How does an antibody grip a surface that mixes charges of both signs with residues that have almost no side chain? That is the problem posed by this site on a monooxygenase from Actinomycetes, where helices and neighbouring loops present lysine, arginine and acidic groups beside alanine and glycine.

The target sequence, which may be one domain of the protein: MNAAESVGPVLHATPFARKVIAAIQDENEQVTVQDEGAYIRVLSPRICRLSRVGLEAATGVNVRFPGELEVVMSSFTGAMRLTEDDAIWQLAEDPW

The starting antibody Fv: VH: QITLKESGPTLVKPTQTLTLTCTFSGFSSSSRRIAASWIRQPPGKALEWLASIDWEDDKSYNPSLKSRLTVTKDTSKNQVVLTMTNMDPVDTATYYCARRIGNLLDYWGQGTLVTVSS VL: DIQMTQSPSSLSTSVGDRVTITCRASQDLDRRLAWYQQKPGKAPKLLIYDAKTLQSGVASRFSGSGSGTDFTFTISSLQPEDVATYFCQQAYDSPLTFGQGTKLEIK

Predicted structure:
């Protein structure tokens, strides 16, 4: 997997962030998770998707989305679009 | 597709403790993150939420019944267990387990009728 | 606790008719409202969540609308297999609470 063509969030290493990672792994193929200690880098080739519904399936409780995601996300790779229902990271040159 | 099945006694005497087990199946090993709820329905009456438990063992209970309820899980067996103490004839109901996603209940077991009588 | 008041309590109508059921919450739910169908002798089935979003595999004749405290469930053209009791459920806060149900019958 080419890191220059991968996108996704960098998360604080918290219990909630691990649920975010699980949801991303369920919704995307070929996800790479790089544990850097205090931070966890999540990378998906060309596009990374996370839905509120998918995250709530991983947590089993309501999530204030995207606010609770934003609390644990320190940075990200690629271009990011957040709505009440979805978070999408994709290559900066790709159209929305 | 995830499926749920309730098991336990169908007849319980007043004052006894009811123990019901919900067994989950039909999911991959990567989807071991189960949050579950117990719900009951007295014959011909409305649904009543009893308790929930998530995969991190966080629990919640209906406040009106909290002193009588305990919910636990055994992740190795894919089971969630409800215990309800001091059963009374008014507790006669069909008991369901359901998968909880947020505050939604998207897959339900078929339910088990528990009759409380002498 | 959030109280859910559902109306009507029962409804008898003909195949092909439009069915409307309402649900009122004792406080603002935003859009955290679900609708369930329970056929006689069966477990409830989730039809609609977030007030208007159809669950996967649910027929398009079912729809929902509303936000805040007032919500509506609609069957655009009643089918024989739609005979059931329909429940709303607030998905806003614990404890989860349900409407008393609407029993739908065909004339």
């Amino acid at each position: 997997m080419n890191a220059a063509e991968s996108v996704g969030p960098v998360l604080h290493a918290t219990p909630f962030a691990r649920k975010v990672i699980a949801a991303i792994q369920d919704e995307n193929e070929q996800v790479t998770v790089q544990d850097e200690g205090a931070y966890i880098r999540v990378l998906s080739p060309r596009i990374c998707r996370l839905s509120r519904v998918g995250l709530e399936a991983a947590t089993g409780v309501n999530v204030r989305f995207p606010g609770e995601l934003e609390v644990v996300m320190s940075s990200f790779t690629g271009a990011m679009r957040l709505t009440e229902d979805d978070a999408i990271w994709q290559l900066a040159e790709d159209p929305w | 597709q995830i499926t749920l099945k309730e098991s336990g006694p169908t007849l319980v005497k007043p004052t006894q403790t009811l123990t019901l087990t919900c067994t989950f199946s039909g999911f991959s090993s990567s989807s071991r993150r189960i949050a579950a709820s117990w719900i009951r329905q007295p014959p011909g009456k409305a649904l009543e939420w009893l308790a929930s438990i998530d995969w991190e063992d966080d629990k919640s209970y209906n406040p009106s019944l909290k002193s009588r309820l305990t919910v636990t899980k055994d992740t190795s067996k894919n089971q969630v267990v409800l215990t309800m103490t001091n059963m009374d004839p008014v507790d006669t109901a069909t008991y369901y387990c359901a998968r909880r996603i947020g505050n939604l209940l998207d897959y339900w077991g078929q339910g088990t009728l528990v009759t409380v009588s002498s | 606790d959030i109280q859910m008041t559902q109306s009507p309590s029962s409804l008898s109508t003909s195949v092909g008719d439009r069915v409307t059921i309402t649900c009122r919450a004792s406080q603002d739910l935003d859009r955290r409202l679900a609708w369930y169908q329970q056929k006689p002798g069966k477990a409830p089935k989730l039809l609609i969540y977030d007030a208007k979003t159809l669950q996967s595999g649910v027929a398009s004749r079912f729809s929902g609308s509303g936000s805040g405290t007032d919500f509506t469930f609609t069957i655009s053209s009643l089918q024989p297999e739609d005979v059931a009791t329909y429940f709303c459920q607030q998905a806003y806060d614990s404890p989860l609470t349900f409407g008393q149900g609407t029993k739908l019958e065909i004339k």

Residues are numbered sequentially along each chain, not by an antibody scheme. All structures and binding outcomes here come from computational prediction rather than measurement. Each mutant is built from and compared with the reference, the best design up to that point.

What happens with heavy-chain Trp55Arg, in CDR-H2?

Prediction: The substitution is predicted to impair binding and is not kept. The tryptophan rests against target Ala58, whereas the mutant cannot be placed reliably on the target. A broad aromatic ring probably suits this small nonpolar residue better than a flexible, charged chain does.

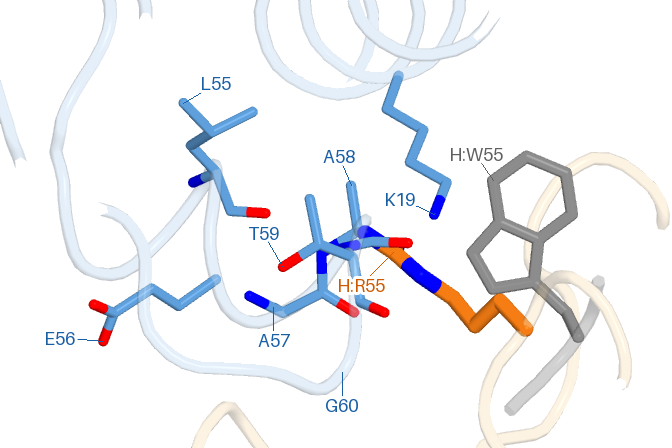
Heavy-chain Trp55Arg laid onto the reference pose, with the old side chain gray, the new one orange and target residues, including Lys19, Ala58 and Thr59, blue. Each close-up shows one of several predicted models, with close polar atoms joined by dashes; only those that persist from model to model count as bonds in the text.

What does heavy-chain Glu56Asp do at the next position?

Prediction: Binding is predicted to improve, and this mutant becomes the reference. The glutamate lies against target Lys19, while the aspartate forms a salt bridge with it. The charge is unchanged, so the shorter chain presumably positions it better. Heavy-chain Ile101 also gains contact with target Val53.

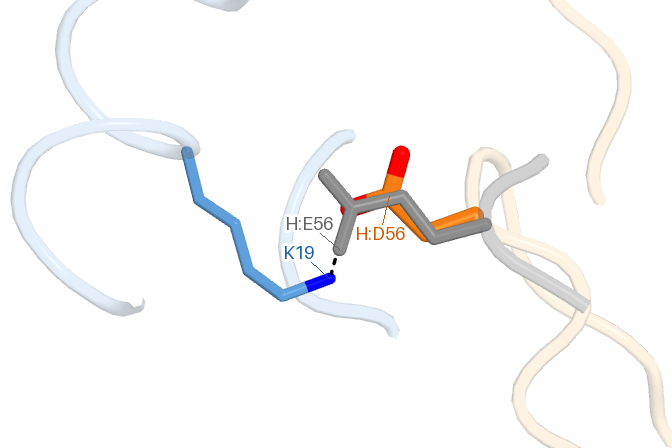
Heavy-chain Glu56Asp beside target Lys19, with the old binder laid onto the new pose.

How does heavy-chain Ala35Pro, in CDR-H1, fare?

Prediction: It is predicted to improve binding and is carried forward. The alanine has no consistent target contact, but proline sits against target Gly60. Nearby, heavy-chain Trp55 trades target Asp26 for Arg18 and Lys19, and heavy-chain Arg100 gains a hydrogen bond to the target Gly60 backbone. Heavy-chain Ser31 and Arg33 let go of target Asp26 and Ala22, respectively. The proline ring may both fill space beside the glycine and stiffen its own loop.

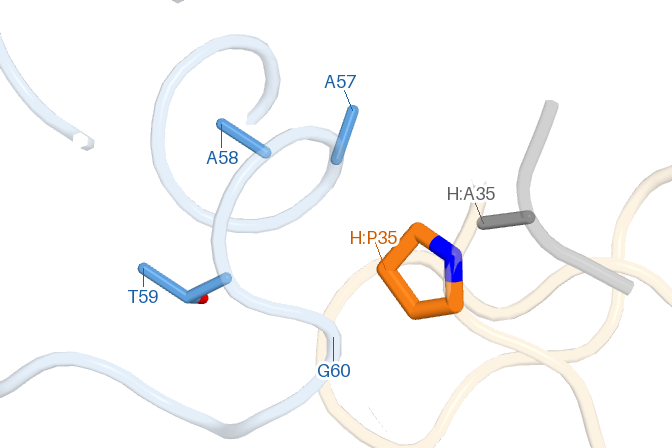
Heavy-chain Ala35Pro with target Ala57, Ala58, Thr59 and Gly60.

What follows from heavy-chain Gly102Tyr/light-chain Tyr92Ala?

Prediction: The pair is predicted to impair binding severely, so the reference stands. Heavy-chain Gly102, in CDR-H3, shares a backbone-to-backbone hydrogen bond with target Glu56, and the backbone of light-chain Tyr92, in CDR-L3, bonds to target Asn62. The mutant has no dependable pose. Tyrosine may not fit where two backbones meet, but this pair cannot separate the two effects.

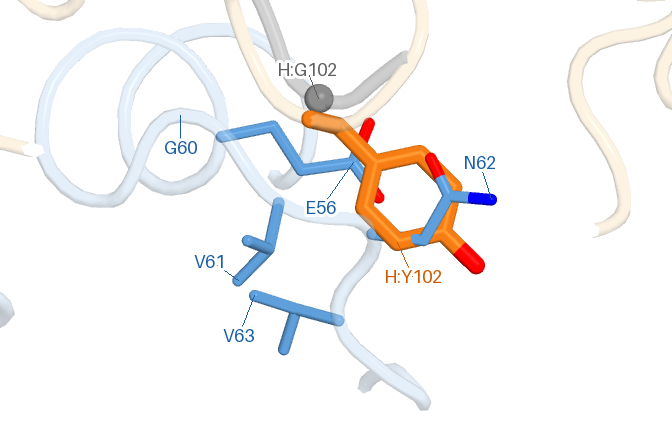
Heavy-chain Gly102Tyr laid onto the reference pose, near target Glu56, Gly60 and Asn62.

What about heavy-chain Ser60Tyr/Arg100Lys?

Prediction: Together they are predicted to improve binding, and both enter the reference. In CDR-H2, Tyr60 grazes target Val61, where serine makes no lasting contact. In CDR-H3, Lys100 keeps the hydrogen bond to the target Gly60 backbone without arginine's packing there. Heavy-chain Asp54 gives up a salt bridge with target Lys19 and settles against target Gly60 and Val61, while heavy-chain Trp55 leaves target Arg18 and gains a backbone hydrogen bond with target Thr59. This comparison alone credits neither substitution.

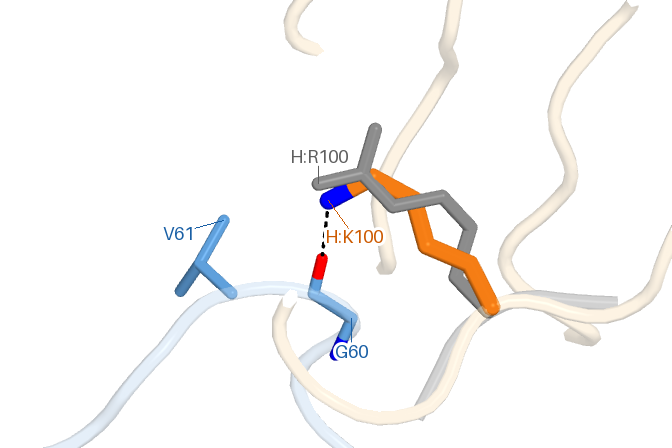
Heavy-chain Arg100Lys with target Gly60 and Val61.

What is the effect of heavy-chain Gly102Thr?

Prediction: It is predicted to impair binding greatly and is set aside. Glycine's backbone bond with target Glu56 belongs to a pose that can no longer be modelled with confidence. This position may lack room for a side chain, or need a backbone shape that glycine adopts most easily.

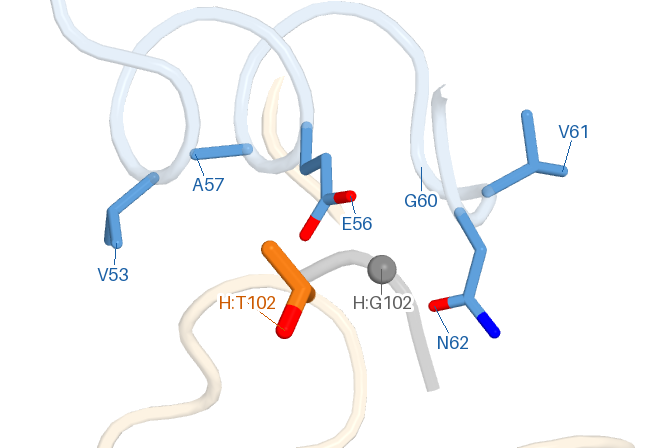
Heavy-chain Gly102Thr with target residues including Val53, Glu56 and Ala57.

How does heavy-chain Asp54Asn/Asp56Ala compare?

Prediction: Removing both CDR-H2 charges is predicted to impair binding, and the aspartates stay. Ala56 cannot form the salt bridge with target Lys19, and Asn54 retains target Val61 but not Gly60. Heavy-chain Trp55 loses target Ala22 and Ala58 while reaching Pro15. The missing salt bridge is a plausible cause, though neither substitution is isolated.

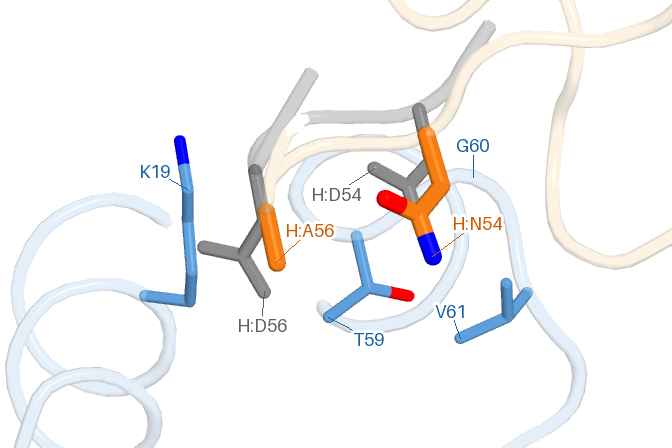
Heavy-chain Asp54Asn/Asp56Ala with target Lys19, Thr59, Gly60 and Val61.

What does heavy-chain Lys100Arg do with heavy-chain Tyr60 in place?

Prediction: Returning to arginine is predicted to impair binding, so lysine remains. Both residues hydrogen-bond to the target Gly60 backbone. With arginine, heavy-chain Pro35 gains target Thr59, but heavy-chain Asp54 loses target Gly60 and heavy-chain Trp55 loses target Ala22. Lysine thus contributes in its own right, perhaps because its smaller tip lets neighbours sit closer.

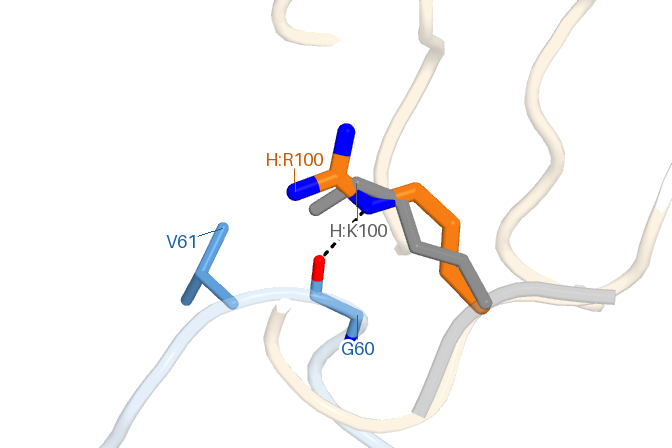
Heavy-chain Lys100Arg with target Gly60 and Val61.

What comes of heavy-chain Asp54Gly/Gly102Leu?

Prediction: These substitutions are predicted to impair binding sharply, and neither is kept. In the reference, Asp54 lies against target Gly60 and Val61, and Gly102 bonds to target Glu56. The mutant's placement is too uncertain to describe contacts. Replacing Gly102 could be enough to explain this, leaving the effect of Asp54Gly unknown.

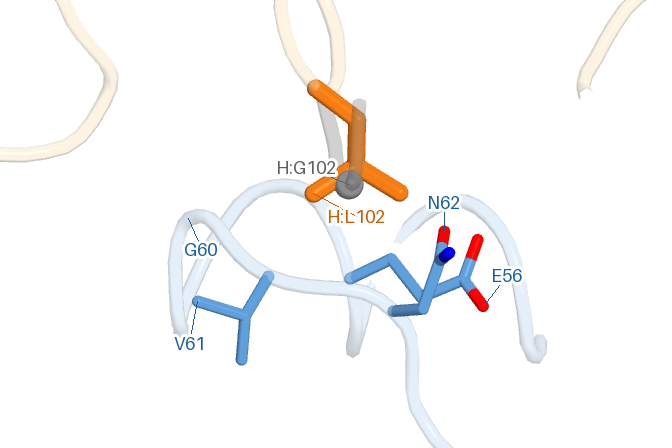
Heavy-chain Gly102Leu with target Glu56, Gly60, Val61 and Asn62.

And heavy-chain Gly102Phe/light-chain Asp50Gln?

Prediction: This mutant is predicted to impair binding severely and is dropped. Light-chain Asp50, in CDR-L2, forms a salt bridge with target Arg52, although it also lies near the like charge of target Asp85. Glutamine removes that charge, while phenylalanine adds bulk at the backbone contact with target Glu56. No reliable pose emerges, and the two effects cannot be disentangled.

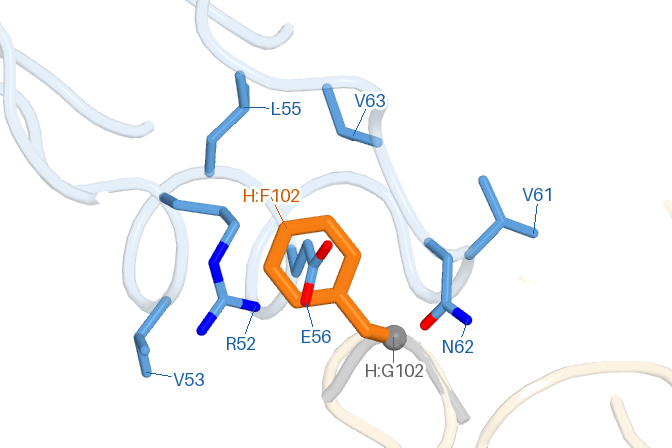
Heavy-chain Gly102Phe laid onto the reference pose, near target Arg52, Glu56 and Asn62.

Where does heavy-chain Ser30Thr lead?

Prediction: Binding is predicted to stay about the same, and the reference is retained. This CDR-H1 serine only brushes target Asp26, and threonine makes no consistent contact. Heavy-chain Asp54 loses its contact with target Gly60 at no evident cost.

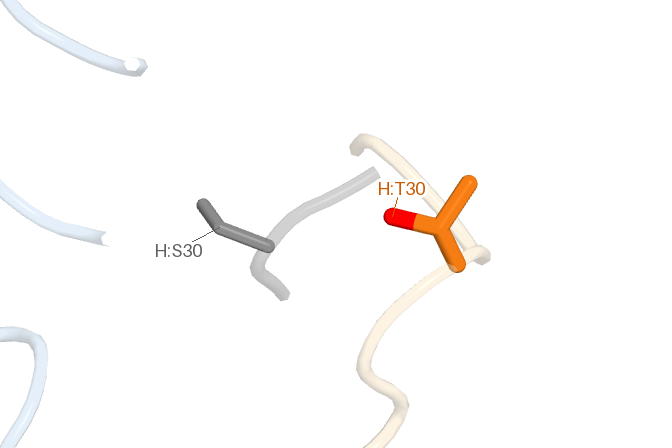
Heavy-chain Ser30Thr, with the old binder laid onto the new pose and no target residue close enough to draw.

How does heavy-chain Gly102Val fare?

Prediction: Valine is predicted to impair binding greatly, so glycine stays. Where glycine pairs with the target Glu56 backbone, valine yields no trustworthy complex. Similar in shape to threonine but nonpolar, it suggests that the difficulty is size or backbone geometry rather than polarity.

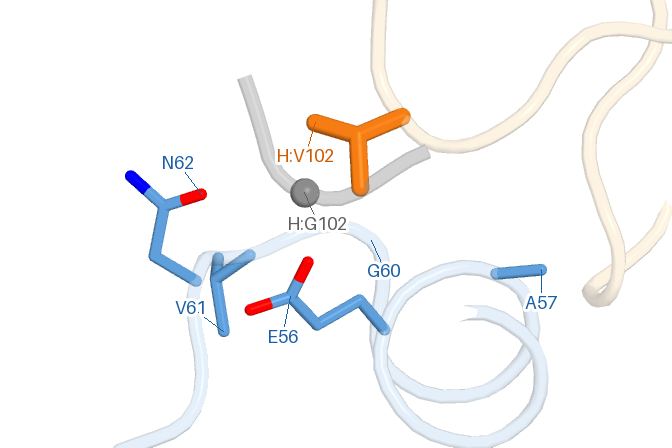
Heavy-chain Gly102Val with target residues including Glu56, Ala57 and Gly60.

What happens with light-chain Arg32Tyr, in CDR-L1?

Prediction: It is predicted to impair binding severely and is not adopted. Despite lying near target Arg52, the arginine makes a salt bridge with target Glu56 and both hydrogen-bonds to and lies against target Asn62. Tyrosine preserves only the packing. Light-chain Tyr92 also loses its bond to target Asn62, and heavy-chain Asp54 leaves target Gly60 and Val61, suggesting that the arginine helps seat both chains.

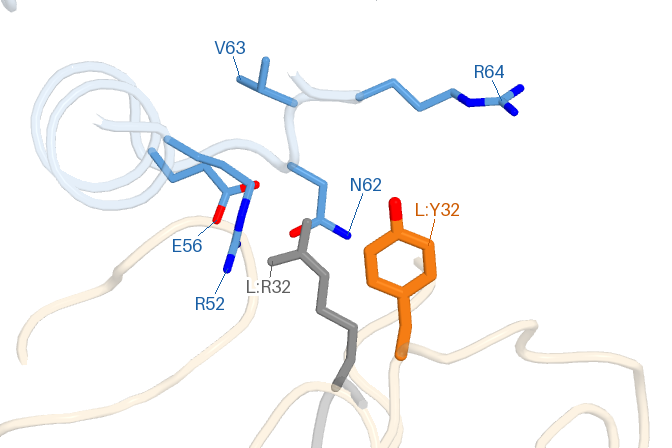
Light-chain Arg32Tyr with target residues including Arg52, Glu56 and Asn62.

What does light-chain Tyr92Arg do?

Prediction: Predicted binding is essentially unchanged, and tyrosine stays. Both residues hydrogen-bond to target Asn62 through the backbone, which probably explains why such different side chains serve equally.

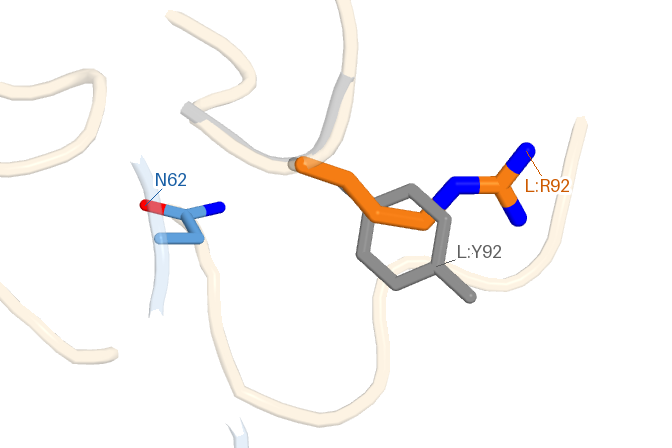
Light-chain Tyr92Arg with target Asn62.

What about heavy-chain Ser30Gly?

Prediction: It is predicted to leave binding much as it is, and the reference holds. Serine's faint contact with target Asp26 disappears, as it does with threonine, so that contact seems to contribute little.

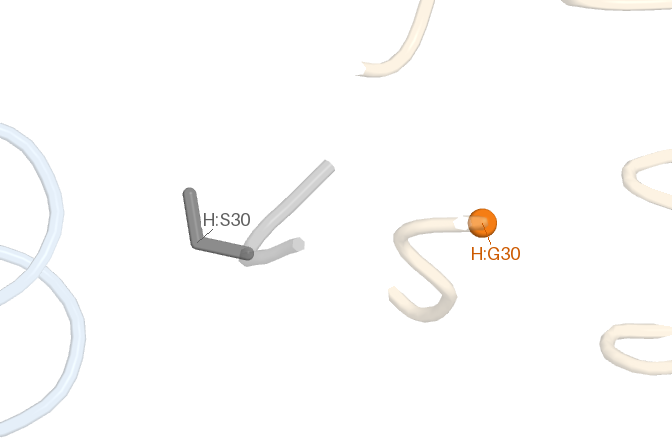
Heavy-chain Ser30Gly, with the old binder laid onto the new pose and no target residue near enough to show.

What is the effect of heavy-chain Pro35Ala?

Prediction: Restoring alanine is predicted to impair binding greatly, so proline is kept. Proline's packing against target Gly60 dwindles to a glancing touch. Heavy-chain Arg33 gains a salt bridge with target Asp26 and contact with target Ala58, but these apparently do not compensate.

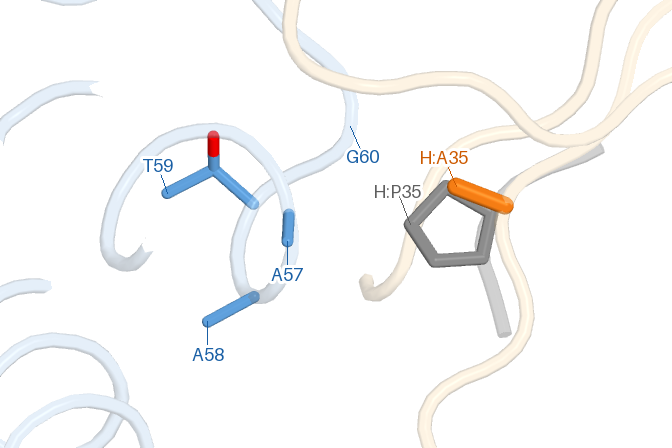
Heavy-chain Pro35Ala with target Ala57, Ala58, Thr59 and Gly60.

How does heavy-chain Ile101Asn, in CDR-H3, compare?

Prediction: The substitution is predicted to impair binding sharply and is discarded. Isoleucine covers target Val53, Glu56 and Ala57 along a helix, whereas asparagine only skims Val53 and Ala57. Heavy-chain Pro35 and Asp54 lose their hold around target Gly60, while heavy-chain Ser31, Arg33 and Trp55 engage target Asp26. A polar amide likely suits this largely nonpolar patch poorly, allowing the binder to shift.

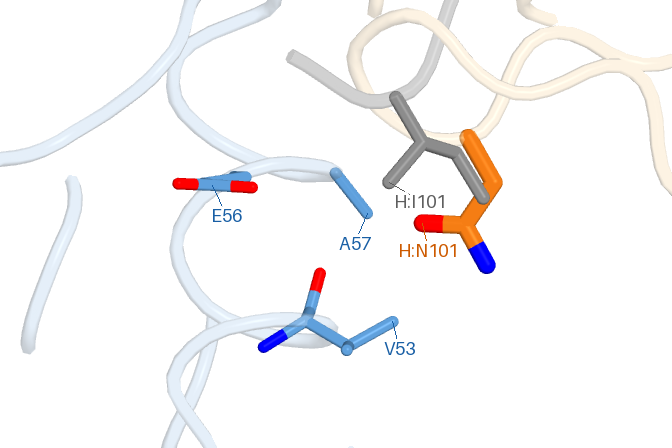
Heavy-chain Ile101Asn with target Val53, Glu56 and Ala57.

What follows from light-chain Tyr92Thr?

Prediction: No appreciable change in binding is predicted, and the reference remains. Threonine keeps the backbone hydrogen bond to target Asn62, again suggesting that the side chain is secondary here.

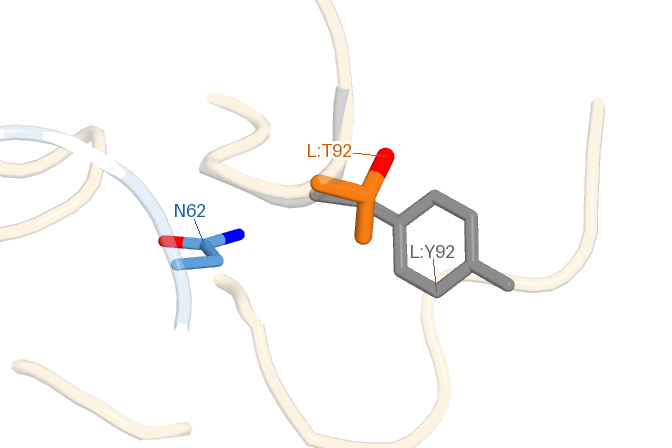
Light-chain Tyr92Thr with target Asn62.

The best design of the series carries heavy-chain Ala35Pro/Glu56Asp/Ser60Tyr/Arg100Lys. It is predicted to bind far better than the start, and its interface is modelled with confidence.

Its sequence: VH: QITLKESGPTLVKPTQTLTLTCTFSGFSSSSRRIPASWIRQPPGKALEWLASIDWDDDKYYNPSLKSRLTVTKDTSKNQVVLTMTNMDPVDTATYYCARKIGNLLDYWGQGTLVTVSS VL: DIQMTQSPSSLSTSVGDRVTITCRASQDLDRRLAWYQQKPGKAPKLLIYDAKTLQSGVASRFSGSGSGTDFTFTISSLQPEDVATYFCQQAYDSPLTFGQGTKLEIK

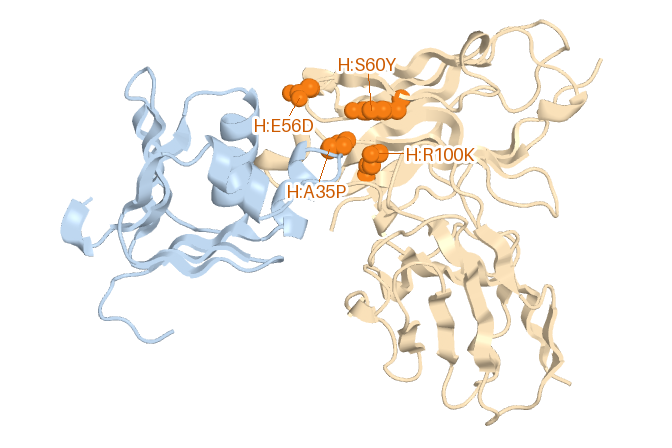
The whole final complex, with the target pale blue, the binder pale orange and side chains that differ from the start as orange spheres.

What, then, does this target want from a binder?

The predictions favor a close fit where the target helix runs into the loop at Gly60. On the heavy chain, that means proline at 35, aromatic tryptophan at 55, lysine rather than arginine at 100, nonpolar isoleucine at 101 and glycine at 102. They also favor well-placed charges on either side: heavy-chain Asp56 for target Lys19, and light-chain Arg32 for target Glu56 and Asn62. The backbones of heavy-chain Asn103 and light-chain Ala91 and Tyr92 further hold target Asn62. Heavy-chain Asp54 and light-chain Asp50 make modelled contacts, but their separate worth is untested, as is that of heavy-chain Tyr60.

Heavy-chain position 30 and light-chain position 92 tolerate the single substitutions tried. The predictions argue most strongly against adding a side chain at heavy-chain 102, putting a polar residue such as asparagine at heavy-chain 101, or giving up heavy-chain Pro35 or light-chain Arg32. They also disfavor trading the fit around target Gly60 for new contacts with target Asp26.